# A nanobody against a HicA family toxin

The target was a HicA family addiction module toxin from unclassified Elusimicrobiota.

Target sequence, possibly a single domain: MRITPVKTSKIKKLLERHGWVKDRQNGSHIAYIKDNEPRPIIVIDESETDKWLVKQIMGRLNLSKHHFYQEIRKL

Starting nanobody, numbered sequentially along the chain: QVQLQESGGGLVQAGGSLRLSCAASGNIGGFLFVGWYRQAPGKEREFVAAIVTVDMTYYADSVKGRFTISRDNAKNTVYLQMNSLKPEDTAVYYCASFFEMYWGQGTQVTVSS

Folding the sequences together gives this model.
Amino acid sequence: MRITPVKTSKIKKLLERHGWVKDRQNGSHIAYIKDNEPRPIIVIDESETDKWLVKQIMGRLNLSKHHFYQEIRKL
Amino acid sequence: QVQLQESGGGLVQAGGSLRLSCAASGNIGGFLFVGWYRQAPGKEREFVAAIVTVDMTYYADSVKGRFTISRDNAKNTVYLQMNSLKPEDTAVYYCASFFEMYWGQGTQVTVSS
Repeated sequence: MRITPVKTSKIKKLLERHGWVKDRQNGSHIAYIKDNEPRPIIVIDESETDKWLVKQIMGRLNLSKHHFYQEIRKL
Repeated sequence: QVQLQESGGGLVQAGGSLRLSCAASGNIGGFLFVGWYRQAPGKEREFVAAIVTVDMTYYADSVKGRFTISRDNAKNTVYLQMNSLKPEDTAVYYCASFFEMYWGQGTQVTVSS
């Protein structure tokens, strides 16, 4: 199974389902934060989230490729 | 492609200060997100601070109030001002950019008691 780009709208919903909330945005950069997680998750506010950022988010959420795309499909 | 170079490390007494620099070169159109990380011997690399833009900064709890991250966009350089240093701050400090795709070689910070 290969990591492919994902619609950014689904990435935002996925982060919210995992307890991350939008902190603020400057230009195309959106920072998401979560209690007891000092390092933010950064999302680029474009139509699709590139595979490199998808991989980073997958790791930050501690999701396997299989579970990640199962959740994405529901959103 | 971005190249990152850390500098400013050294030996300092507890309670002292150091300022680390992370200078970027190459194709820096993506120099949007910079983080400082550190790794002490025998420990995993840990997050220290991040700057996304001039006004979007984030800190690990262990350094809040003592460390300040800033950037100079004209010089394409990010700084980490480290005050009130403690022996537990001893580590190799790395800067990383663009979702941790680009890393510097690291600069040693040693805080003696």

Every structure and binding outcome here was computed from a modeled interface, and none was measured.

## CDR3 and the helical surface

Round 1 paired G30L in CDR1 with M101K in CDR3. Gly30 had no steady contact with the toxin, and Met101 only grazed its helical Trp52. Predicted binding improved, and this became the template, the design on which further replacements were made. Leu30 stayed out of contact, but Lys101 lay against Trp52, and the nanobody's Phe99 gained a backbone hydrogen bond to that residue. Lysine's long aliphatic stem suits an indole face, although the pairing left its own contribution uncertain.

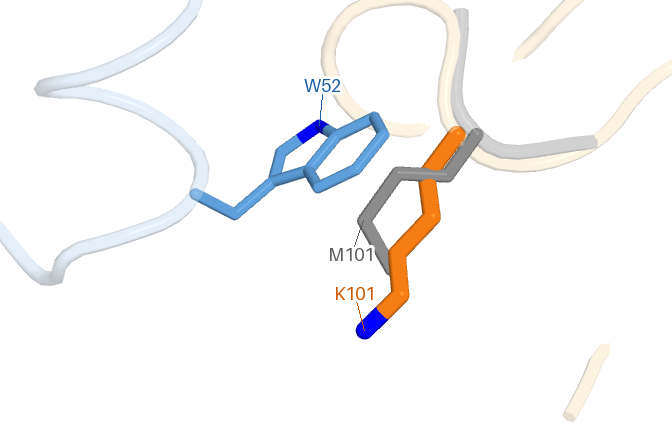
M101K beside target Trp52, with the old side chain gray, the new one orange and target residues blue. These views use one predicted model apiece and draw its polar contacts as dashes; the text follows the consensus of the predictions, so the two can differ.

Round 2 combined D55N in CDR2 with F98H and E100H in CDR3. Asp55 and Phe98 had brushed the target's Arg24 and Trp52, respectively, while Glu100 formed a salt bridge with target Arg39. The expected effect on affinity was strongly detrimental. Asn55 and nanobody Thr57 made backbone hydrogen bonds to Arg24, but His98 had no steady partner, His100 merely grazed target Gln56, and Phe99 lost its bond to Trp52. Giving up the salt bridge was a plausible cost, since a mostly neutral histidine cannot stand in for a carboxylate.

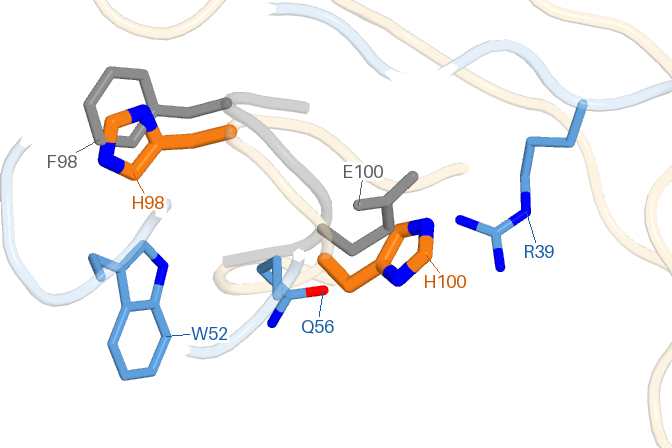
E100H and F98H with target Arg39, Trp52 and Gln56.

## CDR1 and CDR2 around target His29

Round 3 made the single replacement V52I in CDR2, where the valine rested against the toxin's strand residue His29. Versus the template, the variant was probably the weaker binder, and it was dropped. Ile52 kept His29 and also reached target Ile42, so the contacts did not explain the decline. There may have been little room for the extra carbon.

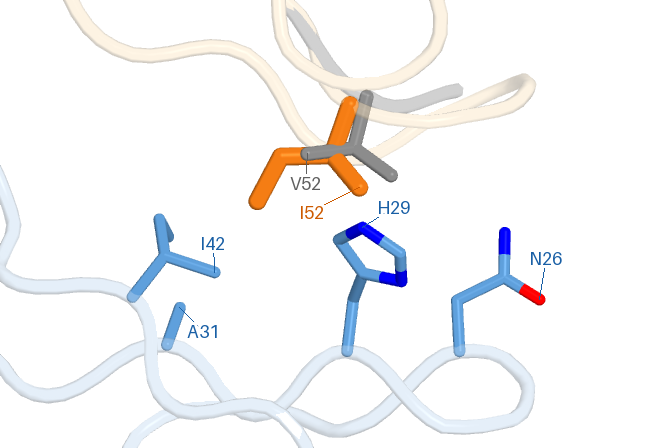
V52I with target Asn26, His29, Ala31 and Ile42.

Round 4 introduced L32I and F33Y in CDR1, whose leucine and phenylalanine lay against target His29 and Ile42, respectively. Modeled binding improved, and both were carried forward. Ile32 kept the His29 contact, while Tyr33 held Ile42 and extended to Pro40 in a target loop. Aromatic rings sit well against proline, which made Tyr33 the likelier contributor, though neither replacement was tested alone.

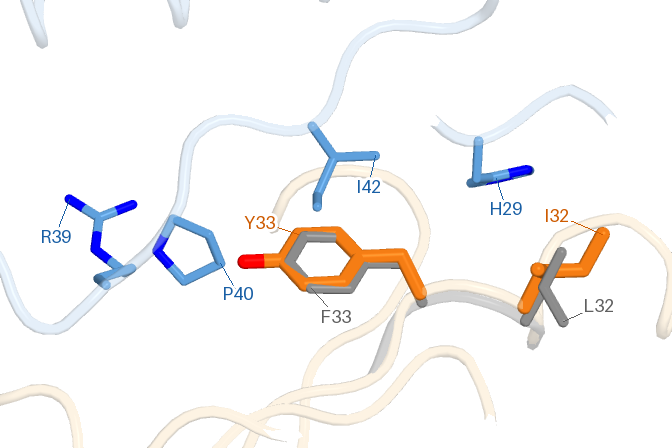
F33Y and L32I with target His29, Arg39, Pro40 and Ile42.

Round 5 took V52I together with E100D. Val52 still leaned on target His29, and Glu100 paired with target Arg39. The computed effect on affinity was heavily unfavorable. Asp100 preserved the salt bridge, Ile52 again reached Ile42, and Phe99 engaged target Gln56. However, nanobody Tyr33 lost Pro40, and nanobody Met56 lost Gln25 and Ala31. The shorter acid may have shifted the binder to keep its bridge, but V52I had already been unfavorable by itself.

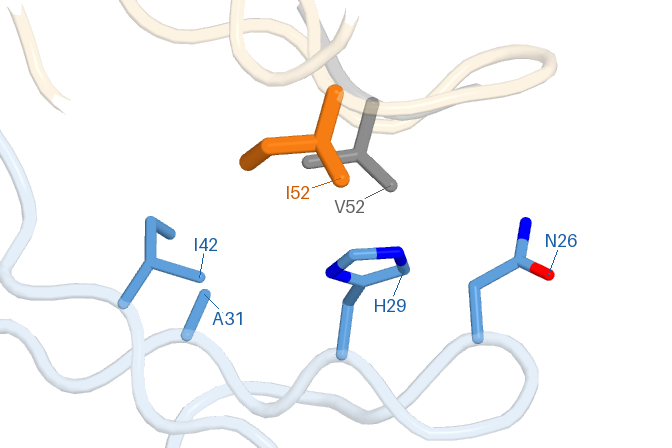
V52I with target Asn26, His29, Ala31 and Ile42.

## The strands and the neighboring helix

Round 6 combined M56R in CDR2 with F99A in CDR3. Met56 had spread across target Arg24, Gln25, Asn26 and Ala31. Phe99 had covered target Ile42, Ile44 and Leu53, with its backbone bonded to Trp52. The variant was probably about as good a binder as the template, which was retained. Arg56 formed a salt bridge with target Asp23 but sat close to the like charge of Arg24. Ala99 still touched Ile42, lay against Trp52 and made a backbone hydrogen bond to Gln56. Either both replacements were tolerated or one offset the other.

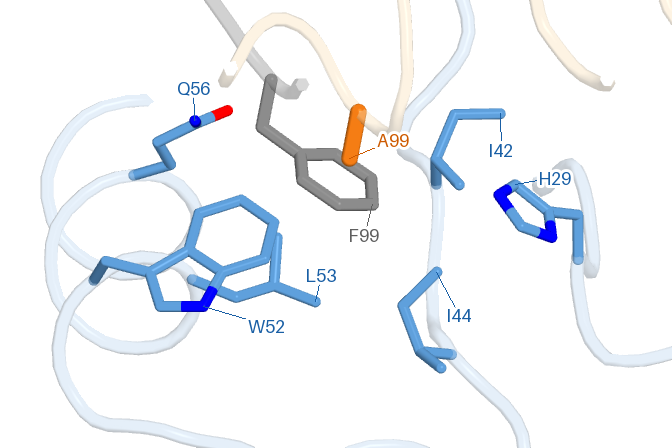
F99A with target His29, Ile42, Ile44, Trp52, Leu53 and Gln56.

Round 7 tried Y59H in CDR2 and F98L in CDR3. Both old residues were peripheral, Tyr59 skimming target Pro38, and Phe98 skimming target Asp50 and Trp52. Predicted binding suffered badly, and the pair was discarded. His59 and Leu98 remained marginal, while Phe99 lost its backbone bond to Trp52 and Met56 slipped off Gln25. The direct contacts hardly accounted for so large a drop; the old rings may have helped to shape their loops.

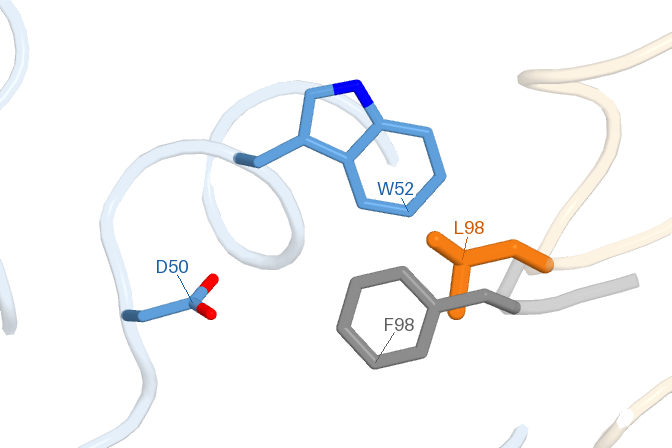
F98L with target Asp50 and Trp52.

## CDR2 along the target's strands

Round 8 made V52H and D55S. Val52 had touched target His29, and Asp55 now had a backbone hydrogen bond to target Arg24. The expected effect on affinity was severely detrimental, and the template stood. The complex could not be modeled with confidence, so no new contacts could be trusted. A bulky, polar imidazole might have fitted poorly where even isoleucine was disfavored, but the serine could also have contributed.

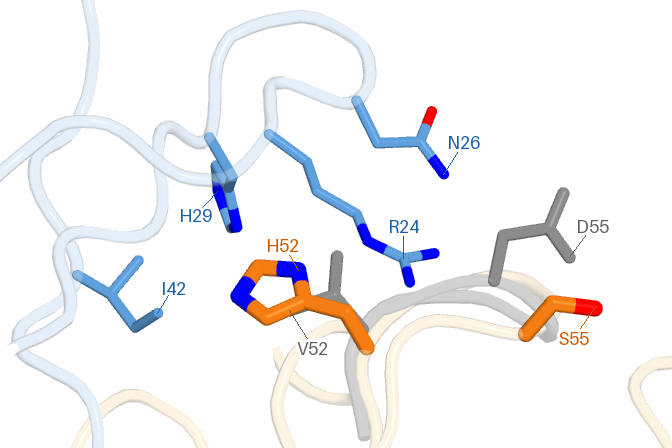
V52H and D55S with target Arg24, Asn26, His29 and Ile42.

Round 9 changed adjacent residues with Y58V and Y59R. Tyr58 had hydrogen-bonded to target Asp23 and rested its ring against Ala31, Ile33 and Pro40, whereas Tyr59 only brushed Pro38. Against the template, this was probably a far weaker binder, and it too was dropped. Again no reliable binding arrangement emerged. Valine offers neither the reach nor the hydroxyl of tyrosine, so losing Tyr58 was the more obvious suspect.

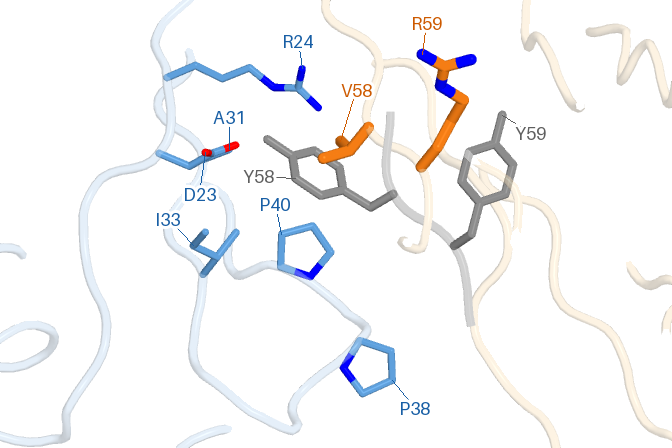
Y58V and Y59R with target Asp23, Arg24, Ala31, Ile33, Pro38 and Pro40.

Round 10 paired Y58F with F98M, removing the hydroxyl that bonded to target Asp23 and the ring that grazed target Asp50 and Trp52. Computed binding fell sharply, leaving the template in place. Phe58 kept Ala31 and Pro40 and touched Arg24, but lost Asp23 and Ile33. Met98 found no steady partner, and nanobody Tyr33 came away from Pro40. The hydroxyl may have fixed the position of Tyr58, though F98M could have shared the cost.

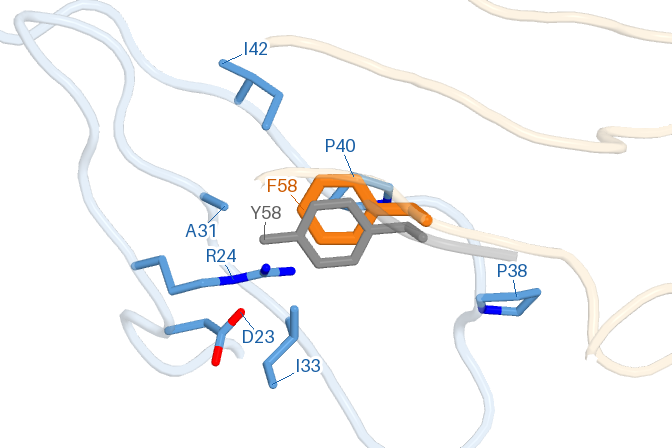
Y58F with target Asp23, Arg24, Ala31, Ile33, Pro38, Pro40 and Ile42.

## CDR1 and CDR3 around target Ile42

Round 11 introduced Y33R and F99N. Tyr33 had covered target Pro40 and Ile42, and Phe99 the hydrophobic patch of Ile42, Ile44 and Leu53. The modeled effect on affinity was very unfavorable, and neither was kept. Arg33 hydrogen-bonded to target His29 and lay along Ile42 and Ile44, but left Pro40. Asn99 made only glancing contact with Trp52 and Gln56. Polar groups probably made poor substitutes for rings over this greasy surface.

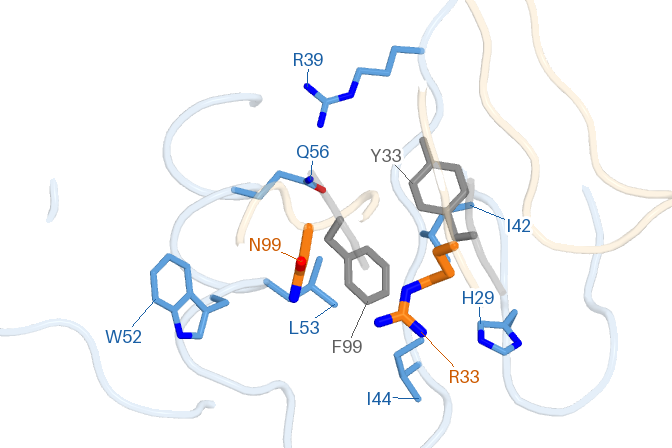
F99N and Y33R with target His29, Arg39, Ile42, Ile44, Trp52, Leu53 and Gln56.

Round 12 combined I32Y with F99L. Ile32 had rested on target His29, while Phe99 covered the same hydrophobic patch and bonded through its backbone to Trp52. The variant was predicted to bind much more weakly than the template and was set aside. Tyr32 added a hydrogen bond to His29, but nanobody Met56 lost Gln25 and Asn26. Leu99 kept Ile42 and Leu53 without Ile44 or the Trp52 bond. The larger residue at 32 may have displaced CDR2, although the two effects could not be separated.

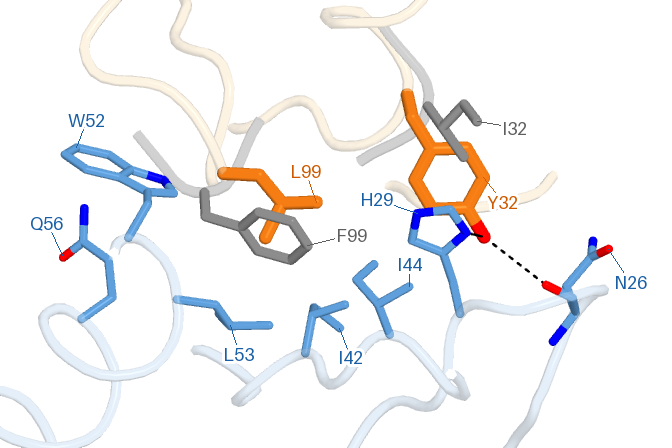
F99L and I32Y with target Asn26, His29, Ile42, Ile44, Trp52, Leu53 and Gln56.

## The strand running from Asp23 to Asn26

Round 13 tested I32K alone, replacing the isoleucine that lay against target His29. Predicted binding improved, and Lys32 entered the template. It preserved the His29 contact and added a hydrogen bond to target Asn26. Lysine probably suited the site because its flexible stem could supply the packing while its amine reached a polar partner.

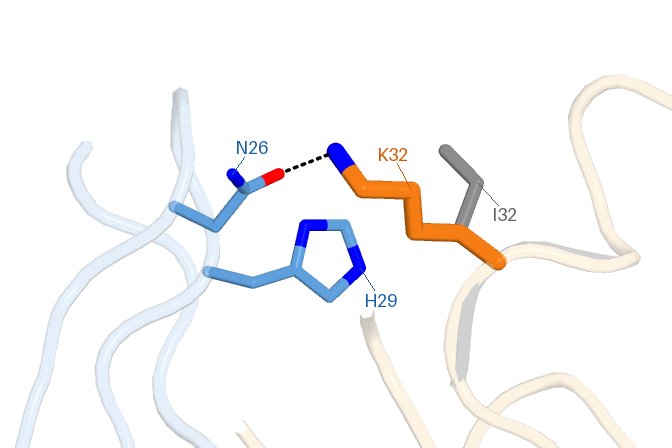
I32K with target Asn26 and His29.

Round 14 made M56R by itself, where the methionine spanned target Arg24, Gln25, Asn26 and Ala31. The expected effect on affinity was strongly detrimental, so Met56 stayed. Arg56 again bridged to Asp23 while crowding the positive Arg24, and it gave up the other methionine contacts. Nanobody Asp55 traded its backbone bond to Arg24 for a salt bridge, Lys32 lost its bond to Asn26, and Tyr58 left Ala31. The new ion pairs apparently did not repay this disruption. F99A might therefore have compensated in round 6, though that template lacked Lys32.

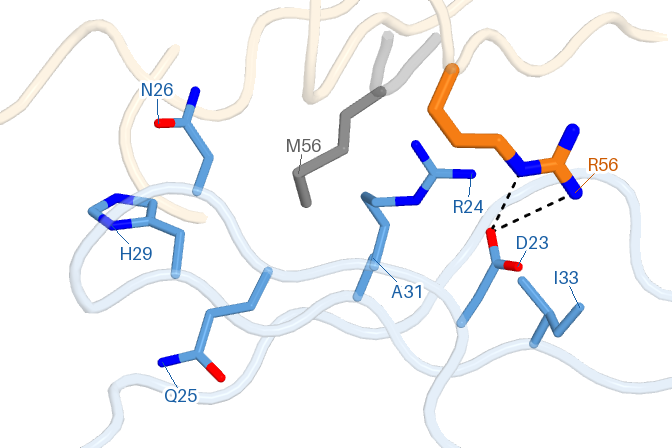
M56R with target Asp23, Arg24, Gln25, Asn26, His29, Ala31 and Ile33.

## The target's loops and the Trp52 surface

Round 15 combined D55N, F99M and E100I. Asp55 had bonded through its backbone to target Arg24, Phe99 had covered Ile42, Ile44 and Leu53, and Glu100 had paired with Arg39. This was probably a far weaker binder than the template, and it went no further. Asn55 kept the backbone bond, but Met99 and Ile100 only skimmed Trp52, and Met56 lost Gln25 and Ala31. CDR3 seemed to have let go of both its hydrophobic footing and its salt bridge.

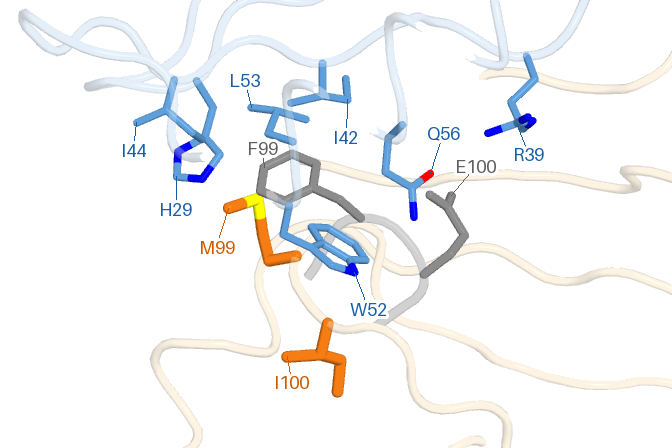
F99M and E100I with target His29, Arg39, Ile42, Ile44, Trp52, Leu53 and Gln56.

Round 16 paired Y33A with Y59F. Tyr33 had lain against target Pro40 and Ile42, and Tyr59 had just reached Pro38. Modeled binding suffered, and the template was unchanged. Phe59 behaved much like the tyrosine, whereas Ala33 lost both partners and only brushed His29. The missing ring at 33 was the likelier cause.

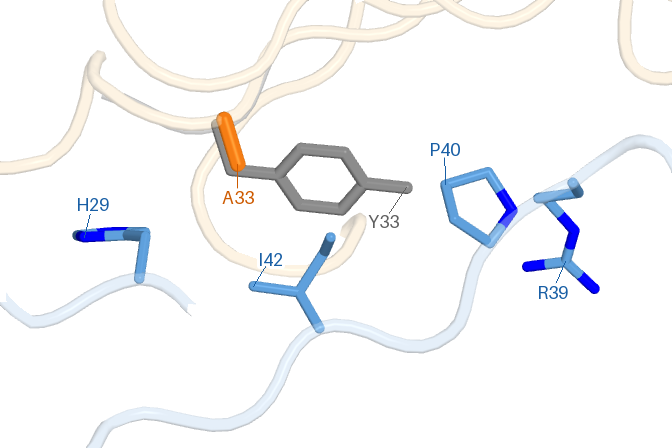
Y33A with target His29, Arg39, Pro40 and Ile42.

Round 17 brought together G29R in CDR1 with F98Y and F99A in CDR3. Gly29 had no steady target contact, Phe98 grazed target Trp52, and Phe99 covered Ile42, Ile44 and Leu53. The computed effect on affinity was beneficial, and all three were kept. Arg29 made no lasting contact. Tyr98 settled against target Ile44, Asp50, Trp52 and Leu53, hydrogen-bonding to Asp50 and, through the backbone, to Trp52. Ala99 retained its own backbone bond to Trp52. Shrinking residue 99 plausibly let the neighboring ring take over much of the patch, though no variant isolated this.

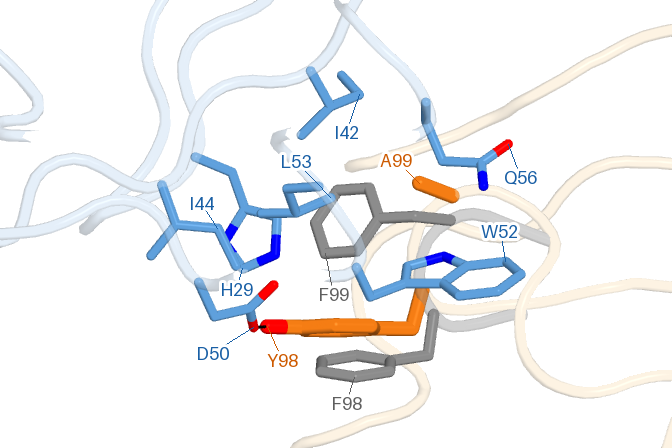
F99A and F98Y with target His29, Ile42, Ile44, Asp50, Trp52, Leu53 and Gln56.

## What the target wants

The round 17 design was the best overall and was predicted to bind far better than the start, with a confidently modeled interface. It carried G29R, G30L, L32K, F33Y, F98Y, F99A and M101K.

Final sequence: QVQLQESGGGLVQAGGSLRLSCAASGNIRLFKYVGWYRQAPGKEREFVAAIVTVDMTYYADSVKGRFTISRDNAKNTVYLQMNSLKPEDTAVYYCASYAEKYWGQGTQVTVSS

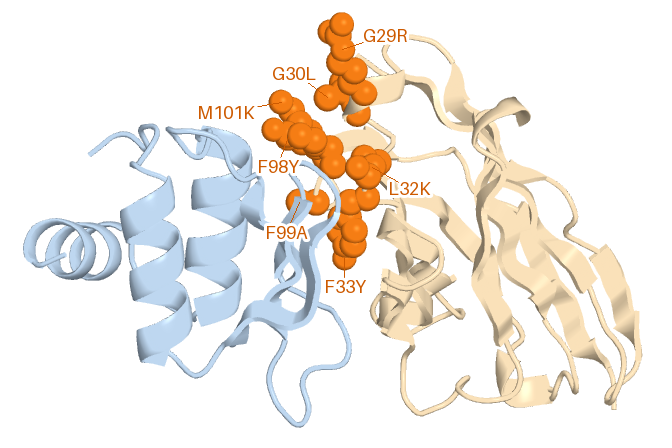
The whole final complex, with the target pale blue, the nanobody pale orange and side chains that differ from the start as orange spheres.

Along the target's strands, the predictions favor a nanobody with lysine at 32 to reach Asn26, a compact valine at 52, a neutral, flexible methionine at 56, and tyrosine at 58 to bond with Asp23. Around the target's loop from Pro38 to Pro40, they favor an aromatic ring at 33 and glutamate at 100 opposite Arg39, supported by framework Tyr37 and Phe47, which were never varied. Near target Trp52, they favor tyrosine at 98 together with alanine at 99, and a long lysine at 101. The value of nanobody Arg29 and Leu30 remains unclear.

The predictions argue against enlarging residue 52 or placing arginine at 56 beside target Arg24. With less certainty, because the replacements came in groups, they also disfavor losing Tyr58, the ring at 33 or Glu100, and leaving the target's Ile44 and Leu53 without an aromatic partner. New hydrogen bonds and salt bridges tended to accompany better predicted binding only when the surrounding packing was preserved.